The target was a DUF4352 domain-containing protein from Pseudonocardiaceae.

Target sequence: MRMRTAVAIVAASGVVLAGCGMPKVNTGTVSPASAGESSASAGEQTPTPTWGQRYTWKSGLAIEVAPPVACQPSSWASPQNVERAVKVKFTIVNGTGKPYEAAGLAFGNDVQFSGAKAEPVFDSEGACGGGGLDAATVLPDKTYTYEQAYAVGKEKGELQIALQPDFSSDKAVYVGQA

Starting minibinder sequence: GPPPKEKRELHQILQELLQILYNNMKELNEEEVEEIRRYLIELVDKMPDPKIKKIAKKYVESFFKMYEEYKRNQ

This is the structural model for those sequences.
């Protein structure tokens, strides 16, 4: 009984106060990924990163988001009946000088396709992969790569991936076609 | 083997609860946060797959480590 009341209060409070203290978006640095790689968007110094670019937060932590790749969910996938999914590869580059827990990027993320939530797809024995629960520790100056698949619409469209590595950092918001 | 649907459901519930907590942490006092922490630990303990459970425990630990670090630096 108290649990139902507490959940309702939290949900209502969250709606009312959601606008207060919201994190900033894309206040870090966008650069080409990896030395020697040519960036198609190198001519524009925008705060909005896209596929194949590196975003570096002020802490020194960085992320790279590879172009999404189609994957066909199996009949065992969760959610069921997903017609089209894309798998996204993320590379964490830990420039903070201290260990980073990769799970942190799962807490504040928000993924949208054509203006609607893109549900994560879990298909551990299939092409889309098991996703989601990756709890690696990334040591200083090391990189770590993980993948997550998302259910998307039948037609190509815009995929938006917002990533926040900790409560004090801005959101990196990647936008691109998928 | 049969799909681990029940394991994925508990995993999804955990992620949703952590996201709700993440978005509302400023409105919660320390007692409320600790109550949610105990509930999340209990949820993880009910997970049937030991591999998923181990990862989920680390998710919860990582979340509250980040929360404590944030509170310390306010």
């Amino acid at each position: 009984m108290r649990m139902r009341t507490a959940v309702a209060i939290v949900a209502a409070s969250g709606v009312v106060l959601a606008g207060c203290g919201m994190p900033k978006v894309n206040t870090g640095t966008v650069s080409p990924a990896s030395a020697g790689e040519s960036s198609a968007s190198a001519g524009e110094q925008t705060p909005t990163p896209t596929w194949g670019q590196r975003y570096t937060w002020k802490s020194g932590l960085a992320i790279e988001v590879a172009p999404p790749v189609a994957c066909q969910p199996s009949s065992w996938a969760s959610p069921q009946n997903v017609e089209r999914a894309v798998k996204v590869k993320f590379t964490i580059v830990n420039g903070t000088g201290k260990p980073y827990e990769a799970a942190g990027l799962a807490f504040g993320n928000d993924v949208q396709f054509s203006g609607a939530k893109a549900e994560p797809v879990f298909d551990s024995e299939g092409a889309c992969g098991g996703g989601g629960l990756d709890a690696a520790t990334v040591l200083p100056d090391k990189t770590y790569t993980y993948e997550q698949a998302y259910a998307v619409g039948k037609e190509k469209g815009e995929l938006q991936i917002a990533l926040q590595p900790d409560f004090s950092s801005d959101k990196a918001v990647y936008v691109g076609q998928a | 083997g049969p799909p681990p649907k029940e394991k994925r459901e508990l995993h999804q519930i955990l992620q949703e609860l952590l996201q709700i907590l993440y978005n509302n942490m400023k409105e919660l006092n320390e007692e409320e946060v600790e109550e949610i922490r105990r509930y999340l630990i209990e949820l993880v303990d009910k997970m049937p797959d030991p591999k998923i459970k181990k990862i989920a425990k680390k998710y919860v630990e990582s979340f509250f480590k980040m929360y404590e670090e944030y509170k310390r630096n306010q």

All structures and binding outcomes described here were computed, and none was measured.

Asn24Thr and Lys26Asp, made together in helix 1 of the binder, probably left it binding just as tightly, according to the prediction. Position 24 had no steady contact with the target as either asparagine or threonine. Lys26 had only grazed the target's Gly21, and the shorter aspartate made no lasting contact. The binder shifted on the target, but these side chains apparently had little to lose. The starting design remained the parent sequence.

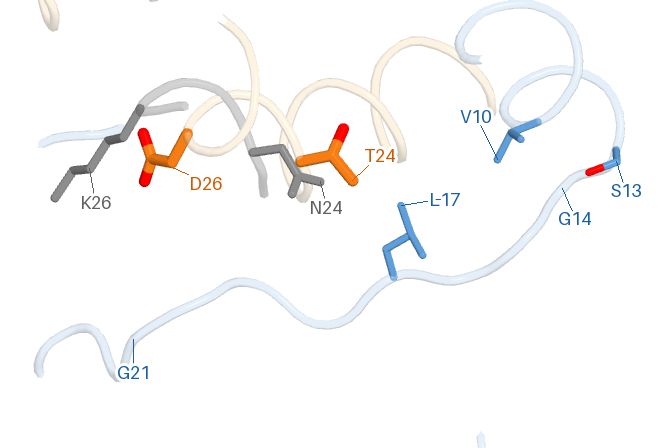
Asn24Thr and Lys26Asp are shown with target residues Val10, Leu17 and Gly21, with old side chains in gray, new ones in orange and target residues in blue. The close-ups each come from a single predicted structure, whose polar contacts are dashed; the text goes by what most predictions agree on, which may be fewer bonds.

With Glu27Asp in helix 1 and Phe63Met in helix 3, predicted binding stayed put. Neither acid at position 27 engaged the target. The binder's Phe63 had lain against the target's Phe107 and Phe167, whereas methionine reached only Phe107. As the binder settled into a different position, its Tyr22 traded a hydrogen bond to the target's Gln164 side chain for bonds to the backbone of Gln164 and Asp166. A flexible nonpolar side chain thus seemed an adequate substitute for the ring, although the mutant was not retained.

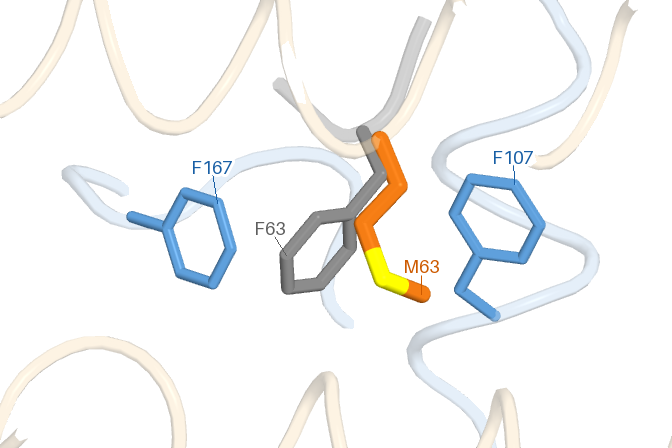
Phe63Met is shown with the target's Phe107 and Phe167.

The next mutant combined Gln19Tyr, Tyr22Leu and Tyr70Met, which worsened predicted binding. In the parent sequence, Gln19 of helix 1 hydrogen-bonded to the backbone of the target's Asn109. Its neighbor Tyr22 rested on the target's Phe107, Gly108 and Phe167 and hydrogen-bonded to Gln164, while Tyr70 of helix 3 also met Phe167. The mutant could not be placed on the target with confidence, so its contacts were unknown. Removing both rings from this aromatic patch may have been costly, but no single replacement could be blamed. All were discarded.

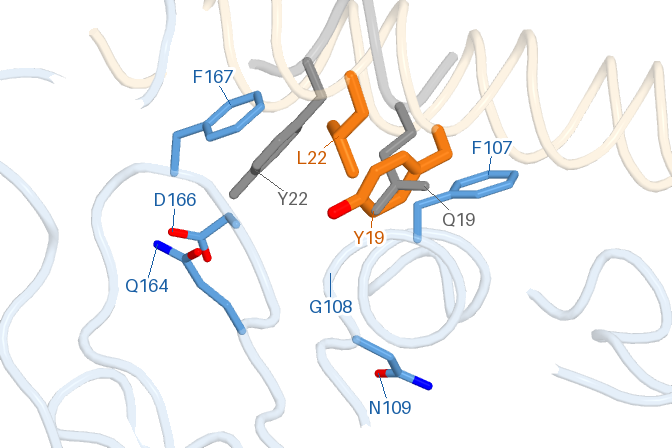
Gln19Tyr and Tyr22Leu are shown with the target's Phe107, Gly108, Asn109, Gln164 and Phe167.

Arg8Asn and His11Leu, both in helix 1, amounted to a large predicted improvement. The binder's Arg8 had hydrogen-bonded to the backbone of the target's Trp76 and Phe122. Asparagine preserved those bonds, added one to the backbone of Ser124, and nestled against Phe122, Asp123 and Ser124. Its short amide, which can both donate and accept hydrogen bonds, appeared well suited to this loop. At binder position 11, histidine had touched the target's Leu133, and the more hydrophobic leucine reached Phe122 as well.

The binder also moved, bringing its Pro4 and Lys5 against the target's Trp76. The gain could not be divided between the replacements, and both entered the parent sequence.

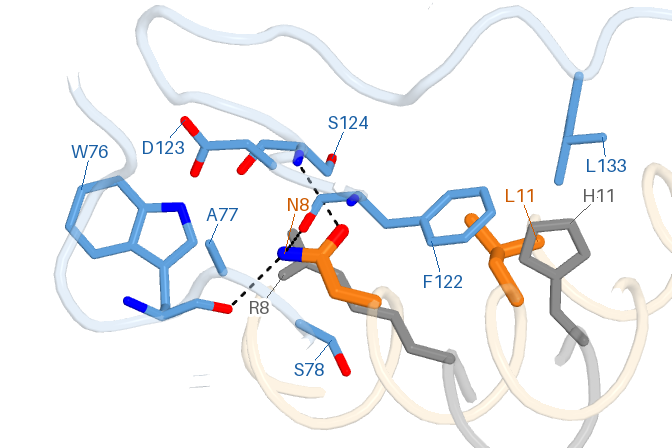
Arg8Asn and His11Leu are shown with the target's Trp76, Phe122, Asp123, Ser124 and Leu133.

For Pro4His, Lys58Ile and Ser62Tyr, the computed affinity declined from that of the parent sequence. In helix 1, histidine kept the proline's contact with the target's Glu125 but lost that with Trp76. In helix 3, isoleucine lay against the target's Ala135, as lysine had, but carried no charge. Ser62 had merely skimmed the surface, whereas tyrosine pressed against the target's Glu101, Ala103 and Phe107. More contact there did not ensure a better result. The loss at Trp76, the missing charge or the added bulk could each have contributed, and the mutant was set aside.

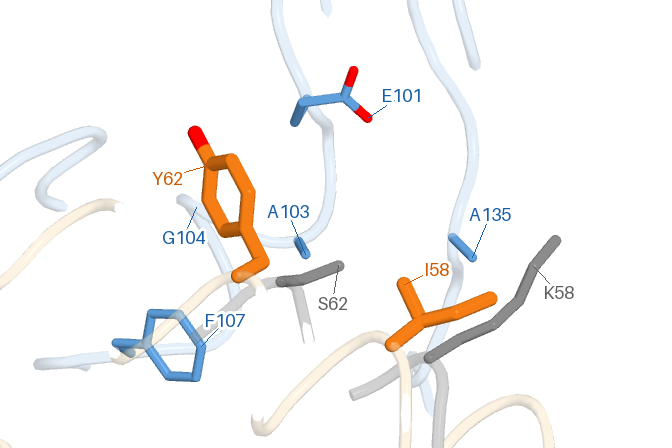
Lys58Ile and Ser62Tyr are shown with the target's Glu101, Ala103, Phe107 and Ala135.

Glu16His, Glu27Asp and Lys46Ala probably left the modelled binding as tight as before. Glu16 in helix 1 had been close to the target's Glu119, and Lys46 in helix 2 to its Arg2. The replacements removed both like-charge pairings but formed no steady contacts. Shortening the binder's Glu27 also loosened its contact with the target's Leu17. Either the repulsions were weak or their relief was offset, and the parent sequence was kept.

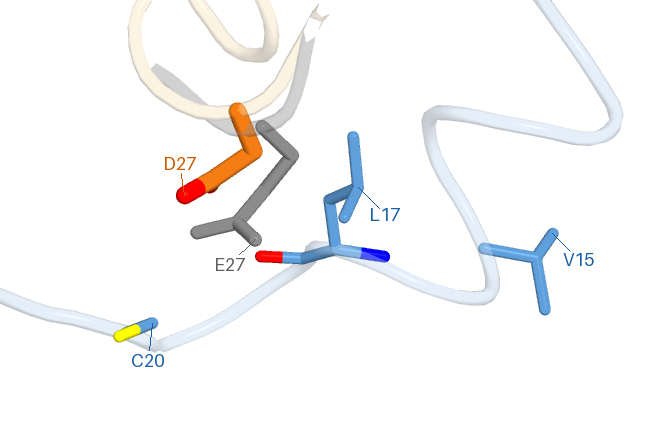
Glu27Asp is shown with the target's Val15, Leu17 and Cys20.

With Leu43Met alone, predicted binding held steady. This helix 2 position made no consistent target contact with either side chain, so exchanging similar nonpolar residues plausibly mattered little. A salt bridge between the binder's Glu69 and the target's Lys98 disappeared without evident cost. Leucine was retained.

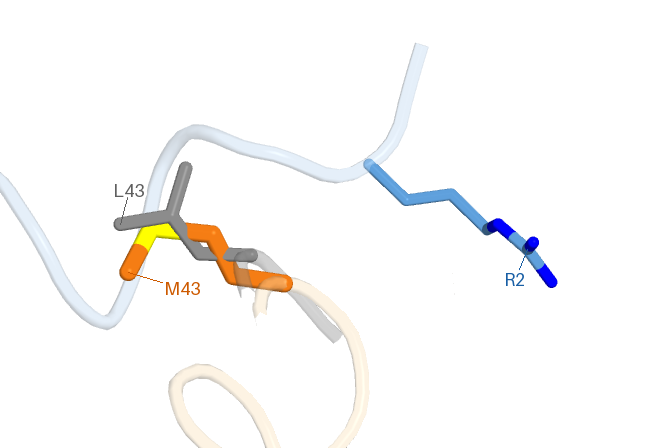
Leu43Met is shown with the target's Arg2.

Another mutant carried Glu27Tyr, Lys65Glu and Glu69Ala, which left computed binding essentially alone. Tyrosine at binder position 27 lost the contact with the target's Leu17. In helix 3, the other replacements broke the salt bridges from Lys65 to the target's Glu101 and from Glu69 to its Lys98, while the binder's Tyr59 gained contact with Ala135 of the target. Salt bridges exposed to water often contribute little, which may explain the tolerance. None of the replacements was adopted.

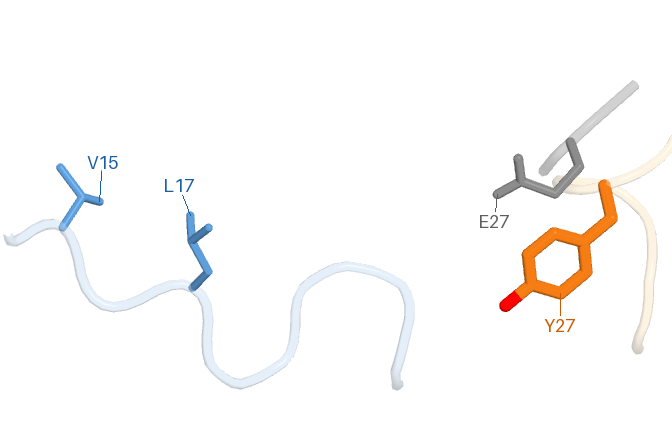
Glu27Tyr is shown with the target's Val15 and Leu17.

Ile55Asn, in helix 3, proved an improvement in the prediction. Isoleucine had only brushed the target's Leu133, and asparagine lightly touched both Leu133 and Ala135. A polar side chain may have suited a position so little covered by the target, but no new hydrogen bond appeared, and the contacts did not explain the gain. Since it was made alone, this replacement could be credited with the result. It joined the parent sequence.

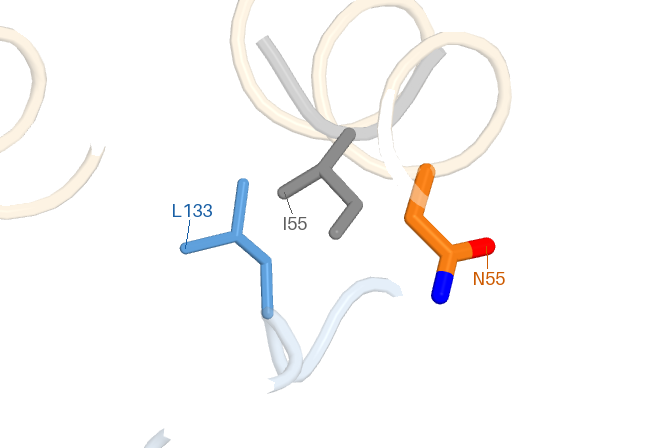
Ile55Asn is shown with the target's Leu133.

For Glu9Tyr, Leu11Phe and Tyr22His, all in helix 1, the expected affinity did not depart from that of the parent sequence. Position 9 remained in marginal contact with the target's Ser78. Phenylalanine at position 11 covered the same target residues as leucine, namely Phe122, Gly131 and Leu133. Histidine at position 22 lost the hydrogen bond to the target's Gln164 but still lay against it and against Phe107, Gly108 and Phe167. Preserved packing probably accounted for the tolerance, and the mutant was not carried forward.

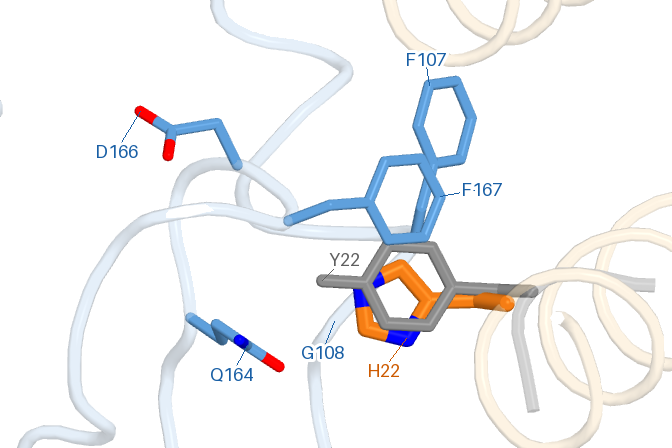
Tyr22His is shown with the target's Phe107, Gly108, Gln164 and Phe167.

Pro2Glu, Gln12Tyr and Lys26Asp, again in helix 1, left the binder holding the target more tightly in the model. Gln12 had hydrogen-bonded to the target's Ser78 and lain against Ser78, Pro79 and Phe122. Tyrosine covered the same surface with a flat ring and hydrogen-bonded to the target's Glu119 instead. Nearby, the backbone of the binder's Glu9 picked up a bond to Ser78, and the binder's Glu16 formed a salt bridge with the target's Lys117.

Position 2 had no steady contact before or after, and Asp26 gave up the lysine's bond to the backbone of the target's Gly21. Tyr12 was therefore the likeliest source of the gain, although it was never tested alone. All three replacements passed into the parent sequence.

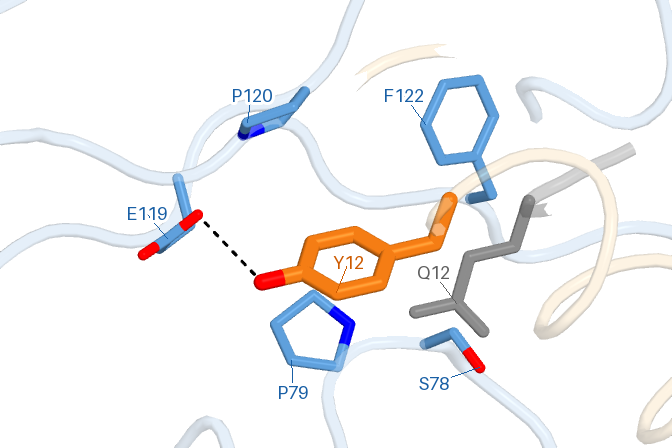
Gln12Tyr is shown with the target's Ser78, Pro79, Glu119 and Phe122.

With Glu16Asn, Gln19Asn and Asn23Asp in helix 1, predicted binding stayed level. Asn16 lost the salt bridge to the target's Lys117 but also escaped the like charge of Glu119. Gln19 had hydrogen-bonded to the target's Phe107 and Asn109, whereas the shorter asparagine bonded to the backbone of Gly108, which the binder's Asp23 also grazed. This loop apparently offered alternative partners for an amide. The parent sequence was unchanged.

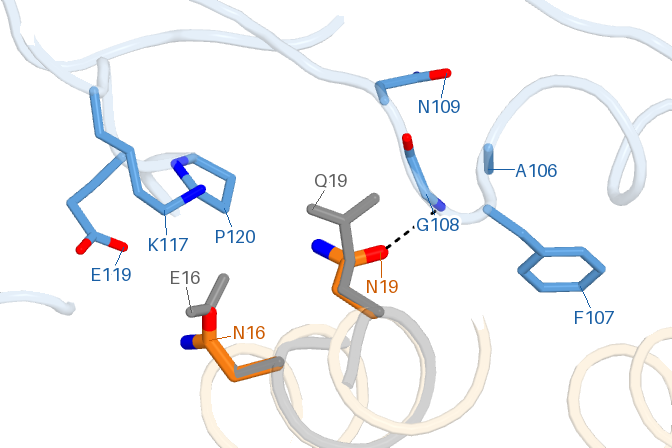
Glu16Asn and Gln19Asn are shown with the target's Phe107, Gly108, Asn109, Lys117 and Glu119.

Tyr39Ile, in helix 2, had little effect on computed binding. Tyrosine had hydrogen-bonded to the backbone of the target's Met3 and rested on Met3, Ala6 and Val7, while isoleucine made no steady contact. That all this could be lost suggested that these contacts with the target's amino-terminal helix contributed little. Tyrosine stayed in the parent sequence.

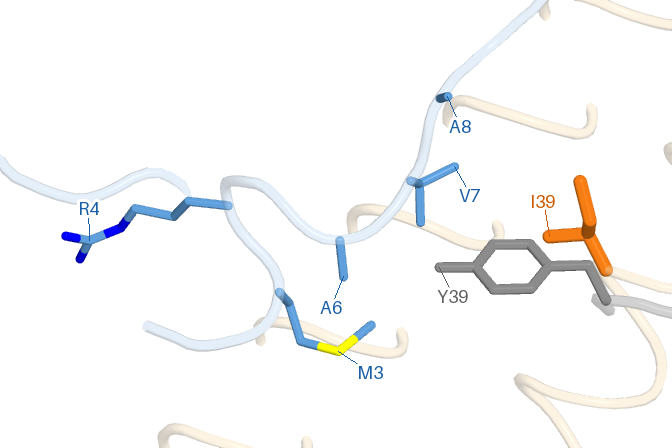
Tyr39Ile is shown with the target's Met3, Ala6 and Val7.

Asn8Asp in helix 1 and Phe63Tyr in helix 3 together were a predicted setback. Aspartate still lay against the same target loop and bonded to Ser124, but it lost the bonds to the backbone of Trp76 and Phe122 and placed a negative charge beside Asp123. Unlike an amide, a carboxylate cannot donate hydrogen bonds to backbone carbonyls. The binder's Pro4 and Leu11 also lost contact with the target's Trp76 and Gly131, respectively. Tyr63 met the target's Phe107 just as phenylalanine had, so Asp8 was the more probable cause, though it was not isolated. Both replacements were dropped.

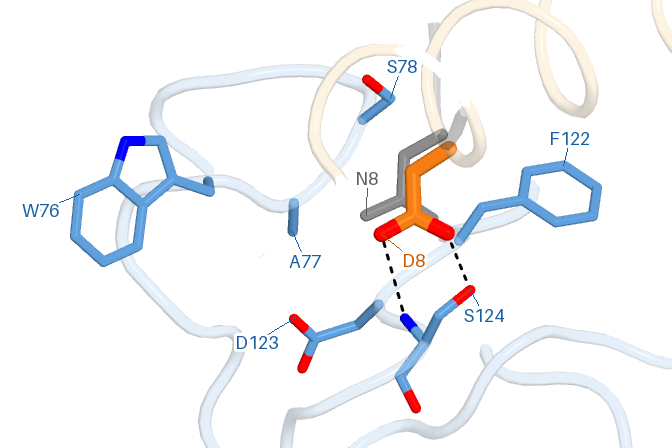
Asn8Asp is shown with the target's Trp76, Phe122, Asp123 and Ser124.

For Pro4Val, the modelled affinity matched that of the parent sequence. Valine, near the start of helix 1, kept the contacts with the target's Trp76 and Ser124 and lost only that with Glu125. The earlier His4 had kept Glu125 but lost Trp76, which hinted that the tryptophan was the more useful partner. Proline was retained.

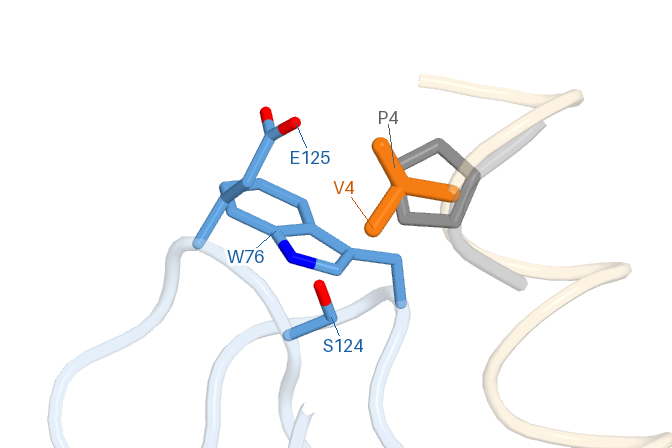
Pro4Val is shown with the target's Trp76, Ser124 and Glu125.

The best design overall carried Pro2Glu, Arg8Asn, His11Leu, Gln12Tyr, Lys26Asp and Ile55Asn. It was predicted to bind far better than the starting design, and its interface was modelled with confidence.

Final sequence: GEPPKEKNELLYILQELLQILYNNMDELNEEEVEEIRRYLIELVDKMPDPKIKKNAKKYVESFFKMYEEYKRNQ

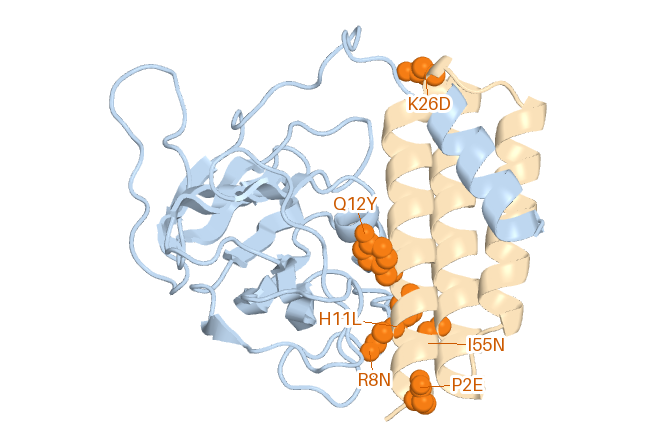
The whole final complex is shown with the target in pale blue, the binder in pale orange and the side chains that differ from the start as orange spheres.

The predictions favored a binder that engaged two regions of the target. At the loops bearing Trp76 and Phe122, they favored a compact nonpolar residue at binder position 4, a short neutral amide at 8, a hydrophobic side chain at 11, and a tyrosine at 12 able to reach the target's Glu119. Around the target's Phe107 and Phe167, they favored keeping the nonpolar and aromatic surface supplied by the binder's Leu18, Tyr22, Met25, Tyr59, Phe63, Met66 and Tyr70, although several of these were never varied. An amide at binder position 19 served the adjoining loop, and asparagine was preferred to isoleucine at 55.

The binder's contacts with the target's amino-terminal segment and its salt bridges from positions 16, 65 and 69 appeared dispensable. On the evidence of combined replacements, the predictions argued against an acid at binder position 8, against removing the rings at 22 and 70 while placing one at 19, and against introducing His4, Ile58 and Tyr62 together.